# Side-chain replacements in an antibody Fv against a VapC family toxin

Target, a type II toxin-antitoxin system VapC family toxin from a Candidatus Pacearchaeota archaeon (residues unprefixed): MEDSVCLDTDILIDLLRNKQEVVKWINENQEKVTLATTIINVFELYCGIYNYEFPEKKIEAVEELLSTLIILDLSLDIVQNASKEYGKLRKEGQLIGNEDLLIGATAFSAGFVLKTNNKKHFERIKGLKLI

Starting Fv (heavy chain H: and light chain L:, each numbered sequentially): VH: QVQLQESGAELVRPGASVKLSCKASGYTFTSPGINWVKQRPGQGLEWIGNIYPDDGITNYNQKFKDKATLTVDKSSNTAYIQLSSPTSEDSAVYYCTRFGSRVEYWGQGTTLTVSA VL: DIQLTQSPALMSASPGEKVTMTCSASSSIQPSYWYQQKPRSSPKPWIYLTSNLASGVPARFSGSGSGTSYSLTISSMEAEDAATYYCQQRGIFLFTFGGGTKLELK

Predicted starting complex, target first:
Amino acid sequence: MEDSVCLDTDILIDLLRNKQEVVKWINENQEKVTLATTIINVFELYCGIYNYEFPEKKIEAVEELLSTLIILDLSLDIVQNASKEYGKLRKEGQLIGNEDLLIGATAFSAGFVLKTNNKKHFERIKGLKLI
Amino acid sequence: QVQLQESGAELVRPGASVKLSCKASGYTFTSPGINWVKQRPGQGLEWIGNIYPDDGITNYNQKFKDKATLTVDKSSNTAYIQLSSPTSEDSAVYYCTRFGSRVEYWGQGTTLTVSA
Amino acid sequence: DIQLTQSPALMSASPGEKVTMTCSASSSIQPSYWYQQKPRSSPKPWIYLTSNLASGVPARFSGSGSGTSYSLTISSMEAEDAATYYCQQRGIFLFTFGGGTKLELK
Repeated sequence: MEDSVCLDTDILIDLLRNKQEVVKWINENQEKVTLATTIINVFELYCGIYNYEFPEKKIEAVEELLSTLIILDLSLDIVQNASKEYGKLRKEGQLIGNEDLLIGATAFSAGFVLKTNNKKHFERIKGLKLI
Repeated sequence: QVQLQESGAELVRPGASVKLSCKASGYTFTSPGINWVKQRPGQGLEWIGNIYPDDGITNYNQKFKDKATLTVDKSSNTAYIQLSSPTSEDSAVYYCTRFGSRVEYWGQGTTLTVSA
Repeated sequence: DIQLTQSPALMSASPGEKVTMTCSASSSIQPSYWYQQKPRSSPKPWIYLTSNLASGVPARFSGSGSGTSYSLTISSMEAEDAATYYCQQRGIFLFTFGGGTKLELK
């Protein structure tokens, strides 16, 4: 088991919805691994909330969850490396969404394994480990 | 404004079960977990556990797993902690709280005294 | 189990002195939280997500740290800063407090 795990947006949403597979994984691992998410994942969560009719009901739950995670920031180096990967993937006809690219680059730069249900997109990012 | 109002001070005999309450007001009693924290006189803070009002799911500190039972009554927006077989070690202030990042709420605390 | 050790357990400072207290974990921890507590009061959120000041906290306070070591610093002690300070670690389903540092006015 990797010591540092970054949770992608879909995993965070599964946690907020109390999906049993993810809850079980957290219970088995939360004392063994360092858990993080990226500032881009935080952006995606809030975007999802503010598109709902009832955003106030969800904000406090999201802030409770985020209060338990390391939040990995962007940097100039991360953005530059993500931009280089963008160019490579564009030339190969293999583009992924800009947010996914930034998420993957941030997790990779911090030495984190990314936990996601969207492995097909993230596997295009060279060197990023997935679970 | 969100407030967590805890029940008043309790004096109990050893062995008699006790139930403390925490009533939420100023919003719908939903989603975030209600946490319970113990503080013995002159001592530090200990997390007991939490309960999520929407589905009743609980998480416990292993130290308190056989001591505390957390429940909620959604119709009254009230969370409860029940302490089984109290001893003098259970004499403490019990806080209810909703942990957060930028916004966090704490009750005023309930003093429980278990007479020797 | 994750244990948090705060150091020192008790300290004194004169007005104007720089104060630093530490919180050490037995293993790598999540973001740290700090609480201020005065007698007969509930704990007050003081620092969240390691380095962010809670609302109303004076700018002379700061938080820092990573991995297993975290600190709270007061750049210039004031009388109102005398209190007990607790650090906290949060997991998703598990929360742990440190034993506290009592800061007294000298």

All structures and binding outcomes are computational estimates, and none has been measured.

## H:Ile57 to Asp, H:Ser101 to Lys, H:Arg102 to Gly and L:Arg90 to Glu

With these replacements in place, predicted binding is far weaker than for the starting design, and the complex cannot be modelled reliably. Originally, H:Arg102 in CDR-H3 forms a salt bridge with Glu63 and hydrogen bonds to Tyr46, while L:Arg90 in CDR-L3 hydrogen bonds to Ser67 and lies against Thr68. H:Ile57 and H:Ser101 only graze the target. Placing a carboxylate near the acidic helix bearing Glu60, Glu63 and Glu64 may be unfavorable, although no replacement is isolated.

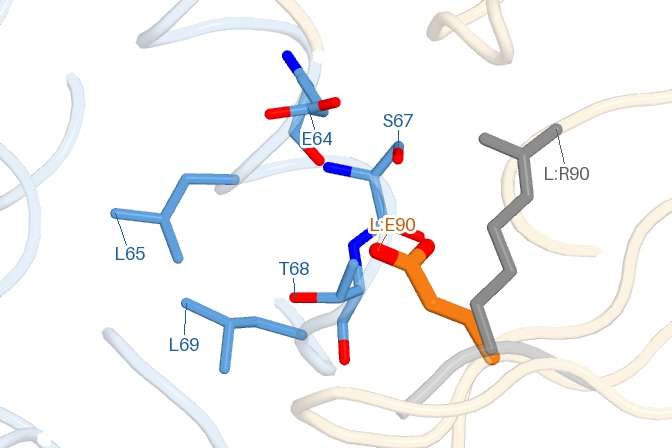
L:Arg90 to Glu, overlaid on the earlier pose near Glu64, Ser67 and Thr68, with the old side chain gray, the new one orange and target residues blue. Only one of the repeated predictions is pictured each time, with dashes for its possible hydrogen bonds; only those that persist from model to model count as bonds in the text.

## H:Phe99 to Glu, H:Ser101 to Glu, H:Arg102 to Lys and L:Arg90 to Asp

After these replacements, the predicted affinity is far lower, again without a dependable structure. H:Phe99 and H:Ser101 originally lie at the edges of Glu64 and Glu63, respectively, so glutamates here plausibly repel the target. Aspartate at L:90 adds further negative charge and is probably too short to reproduce the arginine's contacts.

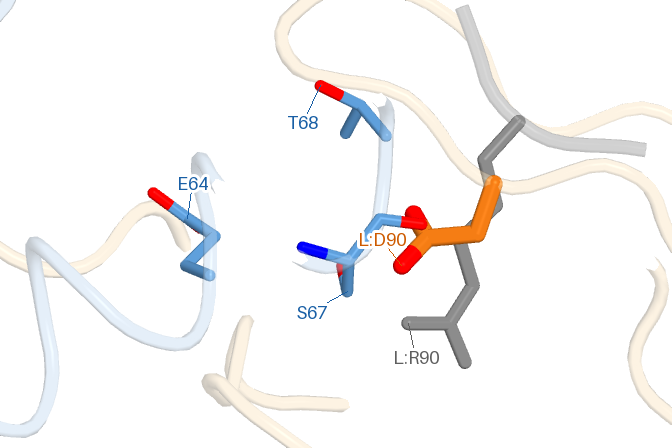
L:Arg90 to Asp, overlaid on the earlier pose near Glu64, Ser67 and Thr68.

## H:Asp54 to Leu, H:Phe99 to Tyr and H:Arg102 to Lys

In silico, this combination should raise affinity, and it becomes the best design so far. The contacts do not readily explain the gain. H:54 has no persistent contact as either residue, and H:Tyr99 only brushes Glu64, as phenylalanine did. H:Lys102 gives up the bonds to Tyr46 and Glu63, which are therefore apparently dispensable. Elsewhere, L:Ile92 reaches Leu15 and H:Asp55 loses its hydrogen bond to Asn18.

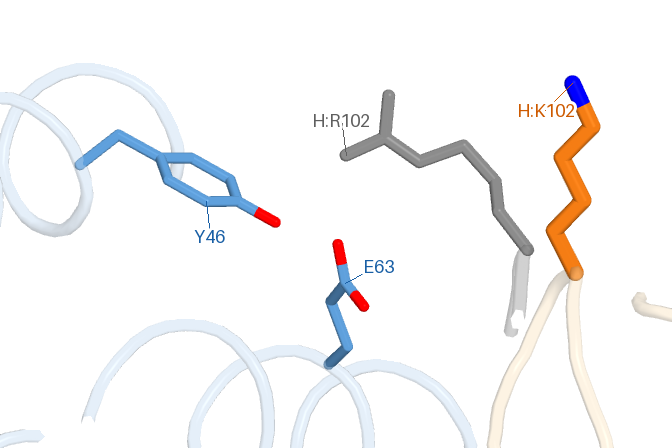
H:Arg102 to Lys, shown with Tyr46 and Glu63.

## H:Thr28 to Arg, H:Tyr52 to Phe, H:Arg98 to Pro and L:Ile92 to Leu

This set appears highly detrimental to predicted binding and yields no credible model of the complex. Phenylalanine lacks the hydroxyl suited to H:Tyr52's hydrogen bond with Glu64, and proline cannot form H:Arg98's salt bridge with Glu60. H:Arg28 puts a positive charge where threonine touched Lys57. Leucine changes the branching of L:Ile92, which nestles among Leu15, Ile26, Leu35 and Leu65. Any of these could contribute.

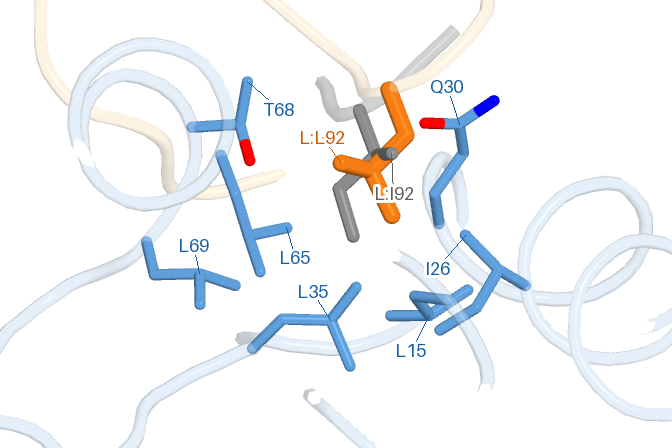
L:Ile92 to Leu, shown with Leu15, Ile26, Leu35 and Leu65.

## L:Ser27 to Ile, L:Arg90 to Lys and L:Phe93 to Met

Against the target, this variant is predicted to perform worse than the best design so far. L:Ile27 gains contact with Lys32, but L:Lys90 loses the hydrogen bond to Ser67, suggesting that positive charge alone is insufficient there. L:Met93 retains Val23 and Ile26 without covering Asn27 and Gln30 as the aromatic ring did. Neighboring L:Ile92 also loses its Leu15 contact and its backbone hydrogen bond to Gln30.

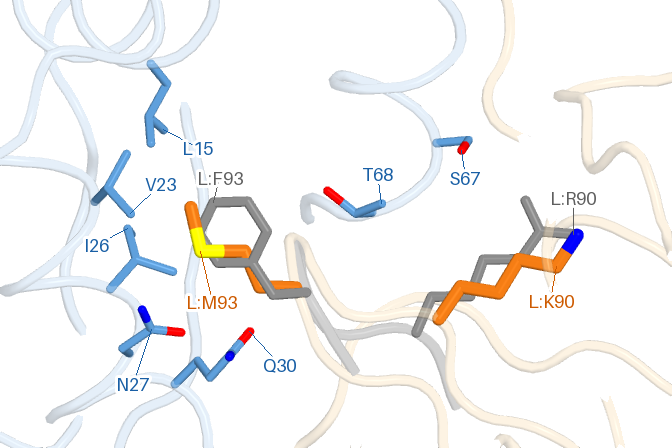
L:Phe93 to Met and L:Arg90 to Lys, shown with Val23, Ile26, Asn27, Gln30, Ser67 and Thr68.

## L:Ile29 to Arg

With L:Arg29 in place, computed binding is stronger than for the best design so far, and the replacement is carried forward. Isoleucine at this CDR-L1 position makes only marginal contact with Thr34. Arginine lies against both Thr34 and Ile70, which belong to target strands, and forms a backbone hydrogen bond to Thr34. Its long side chain probably helps by extending the packing surface, since no salt bridge appears.

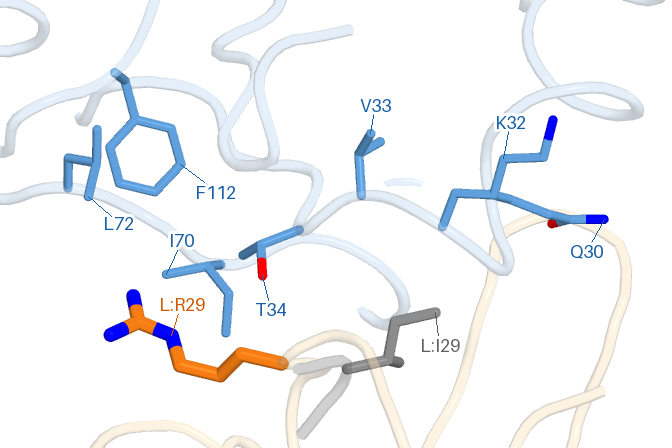
L:Ile29 to Arg, shown with Thr34, Ile70 and neighboring target residues.

## H:Thr30 to Tyr

After this replacement, the predicted affinity is about the same, and the design is left unchanged. Threonine at this CDR-H1 position makes no lasting contact, whereas tyrosine rests against Lys57. A contact with a flexible lysine may contribute little by itself.

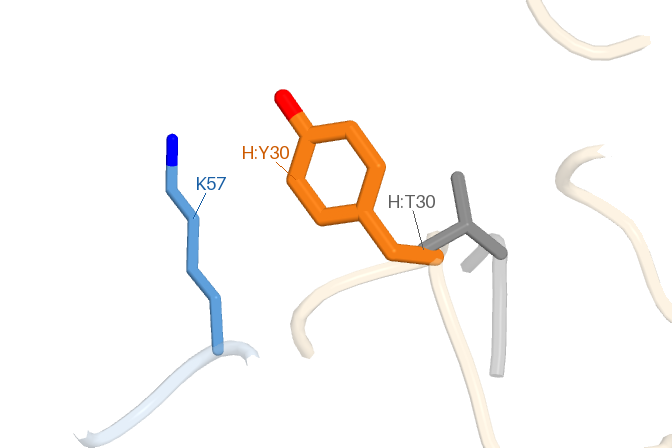
H:Thr30 to Tyr, shown with Lys57.

## H:Tyr99 to Met, L:Tyr33 to Asp and L:Phe93 to Ala

In silico, these replacements should sharply lower affinity, and the binding mode becomes uncertain. H:Tyr99 contributes little direct contact, but L:Tyr33 covers Ser67 and hydrogen bonds to its backbone, and L:Phe93 spans the helix from Val23 to Gln30. Aspartate and alanine are much smaller, so lost packing at both sites is a likely explanation.

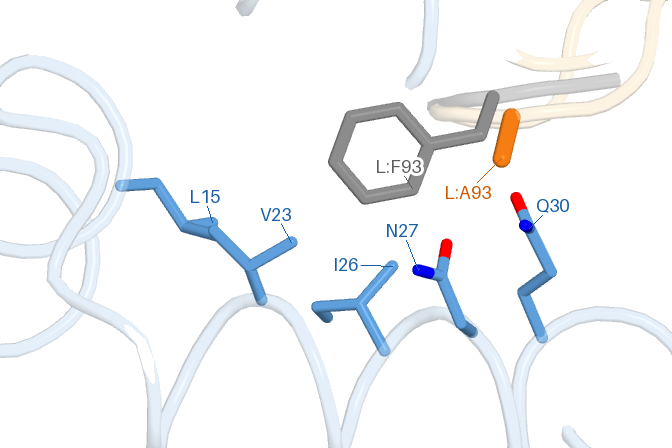
L:Phe93 to Ala, shown with Val23, Ile26, Asn27 and Gln30.

## H:Ile57 to Phe

This replacement appears inconsequential for predicted binding and is not adopted at this stage. Isoleucine in CDR-H2 only skims Asn18, while the larger phenylalanine reaches the hydrophobic Val23, and H:Asp55 recovers its hydrogen bond to Asn18. These added contacts are apparently insufficient alone.

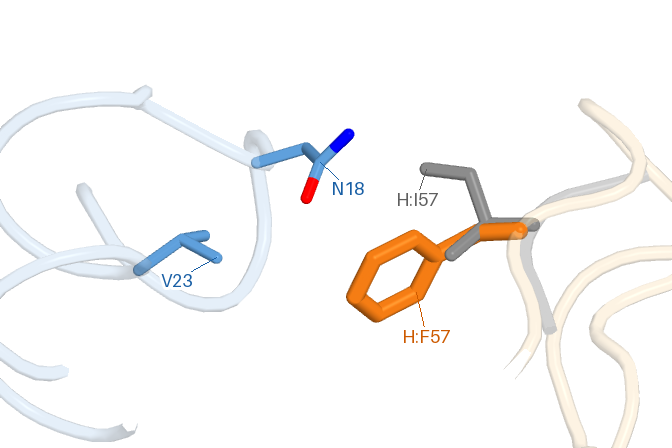
H:Ile57 to Phe, shown with Asn18 and Val23.

## H:Pro32 to Glu, H:Tyr52 to Glu and L:Gly91 to Asn

Against the target, this variant is expected to perform far worse than the best design so far, and it cannot be positioned with confidence. H:Pro32 normally rests on Glu60, and H:Tyr52 hydrogen bonds to Glu64. Both new glutamates would face like charges, which probably disfavors the complex. The effect of asparagine at L:91, where glycine lightly touches Gln30 and Thr68, cannot be separated.

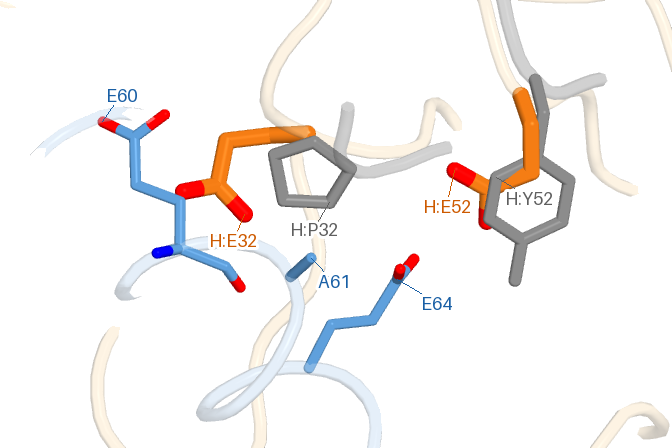
H:Pro32 to Glu and H:Tyr52 to Glu, overlaid on the earlier pose near Glu60, Ala61 and Glu64.

## H:Thr30 to Tyr, H:Ile57 to Phe, L:Gln30 to Arg and L:Gly91 to Thr

With these replacements in place, modelled binding is stronger than for the best design so far, and all four are carried forward. H:Tyr30 and H:Phe57 again meet Lys57 and Val23, and H:Asp55 again bonds to Asn18. L:Arg30 preserves the glutamine's hydrogen bond to the backbone of target Gln30, and L:Thr91 adds packing against that residue. Nearby, L:Ser28 gains a hydrogen bond to the Lys32 backbone, and L:Ile92 contacts Leu35. Because each heavy-chain replacement is neutral alone, the gain may arise from the light-chain pair or from the combination.

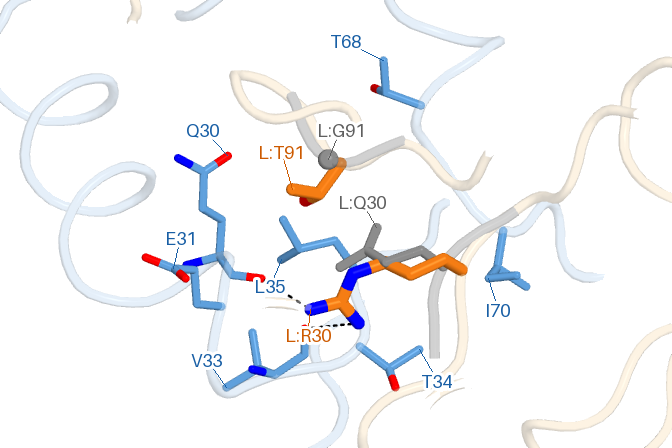
L:Gln30 to Arg and L:Gly91 to Thr, shown with target Gln30, Glu31, Thr34 and Thr68.

## H:Tyr27 to Arg, H:Ser101 to Tyr, L:Leu94 to Met and L:Phe95 to Pro

After these replacements, the computed affinity is lower. H:Tyr101 keeps the serine's contact with Ser67, adds Glu63 and Leu66, and hydrogen bonds to Tyr46, while H:27 stays out of contact. However, L:Met94 loses leucine's contacts with Gln30 and Glu31, and L:Pro95 loses phenylalanine's with Thr68. Contacts of H:Phe57, L:Ser28 and L:Arg29 also recede. These losses may outweigh the gains in CDR-H3.

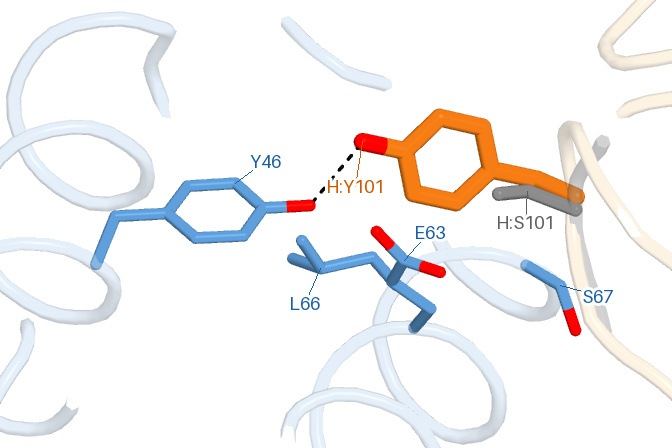
H:Ser101 to Tyr, shown with Tyr46, Glu63, Leu66 and Ser67.

## H:Arg98 to Gly

In silico, this single replacement should greatly lower affinity, and no reliable complex is obtained. Glycine removes the salt bridge to Glu60 and may also loosen the base of CDR-H3. The result isolates H:Arg98 as important and is consistent with the earlier variant carrying proline here.

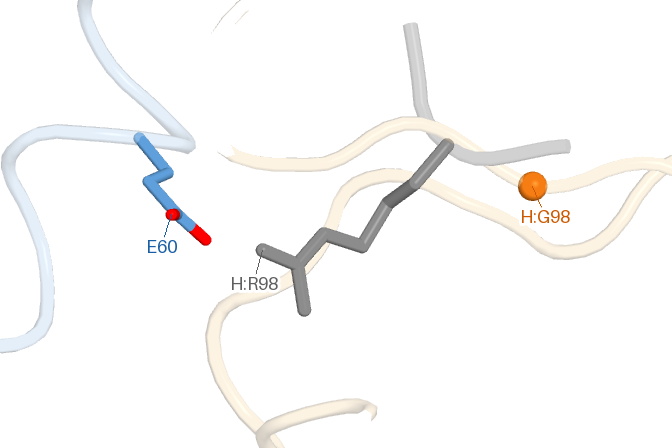
H:Arg98 to Gly, shown with Glu60.

## H:Tyr27 to Lys, H:Tyr30 to Met, H:Ser101 to His and L:Arg29 to Ile

This set appears strongly detrimental to predicted binding. H:Lys27 reaches Glu56 and H:His101 moves from Ser67 to Glu63, while H:Met30 loses Lys57. L:Ile29 contacts Glu31 instead of Thr34 and Ile70. Its neighbors shift too: L:Arg30 trades its hydrogen bond to Gln30 for contact with Ile70, and L:Pro31 leaves Thr68 and Leu69. New hydrogen bonds from H:Ser31 and L:Thr91 do not appear to compensate. Reversing the favorable L:Arg29 replacement probably accounts for part of the decline.

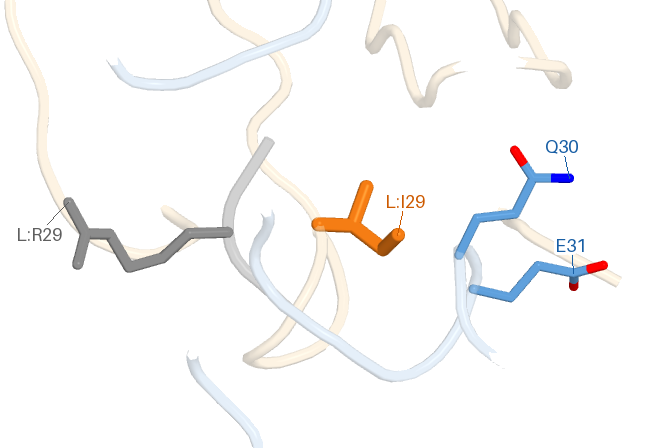
L:Arg29 to Ile, shown with Gln30 and Glu31, with the earlier binder overlaid on the new pose.

## H:Ser31 to Asp, H:Ser101 to Lys and L:Phe93 to Leu

Against the target, this variant is predicted to perform worse than the best design so far. H:Asp31 gains contact with Ala61, and H:Lys101 exchanges Ser67 for a salt bridge and a backbone hydrogen bond with Glu63. L:Leu93 retains Ile26 and Gln30 but no longer covers Val23 or Asn27, and L:Leu94 loses Gln30. Reduced CDR-L3 packing may be responsible, although the new aspartate near the acidic helix could also contribute.

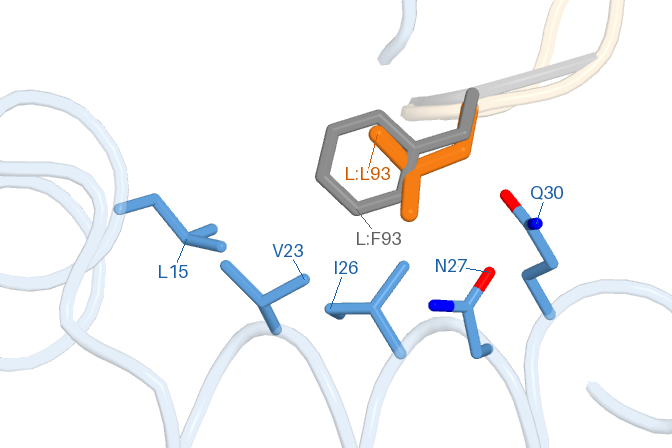
L:Phe93 to Leu, shown with Val23, Ile26, Asn27 and Gln30.

## Best design and interface requirements

The best design overall has a confidently modelled interface and far stronger predicted binding than the starting Fv. It carries H:Tyr30, H:Leu54, H:Phe57, H:Tyr99, H:Lys102, L:Arg29, L:Arg30 and L:Thr91.

Final sequence: VH: QVQLQESGAELVRPGASVKLSCKASGYTFYSPGINWVKQRPGQGLEWIGNIYPLDGFTNYNQKFKDKATLTVDKSSNTAYIQLSSPTSEDSAVYYCTRYGSKVEYWGQGTTLTVSA VL: DIQLTQSPALMSASPGEKVTMTCSASSSRRPSYWYQQKPRSSPKPWIYLTSNLASGVPARFSGSGSGTSYSLTISSMEAEDAATYYCQQRTIFLFTFGGGTKLELK

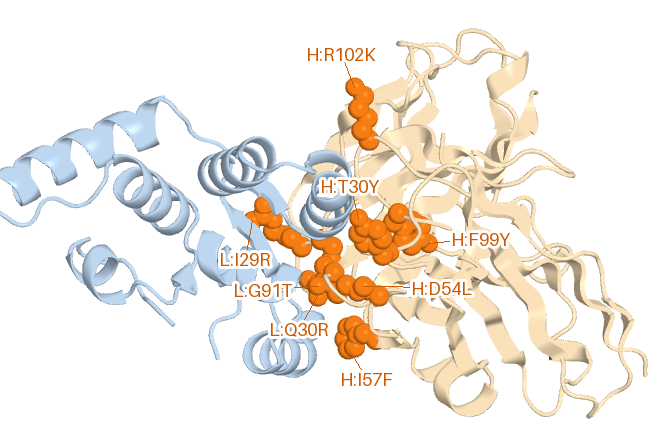
The final complex, with the target pale blue, the binder pale orange and side chains that differ from the start as orange spheres.

Along the target's acidic helix, the predictions favor arginine at H:98 for Glu60 and a hydrogen-bonding tyrosine at H:52 for Glu64. Around Ser67 and Thr68, they favor retaining L:Arg90, L:Tyr33 and L:Phe95. The hydrophobic surface around Val23, Ile26, Leu35 and Leu65 appears to suit L:Ile92 together with a broad aromatic ring at L:93, and the strands at Thr34 and Ile70 suit the long arginine at L:29. Only the H:98 and L:29 preferences rest on single replacements, and the others are inferred from combinations.

The predictions disfavor new carboxylates facing Glu60, Glu63 and Glu64, smaller side chains at L:93, and new contacts at H:101 that come with a loss of light-chain packing.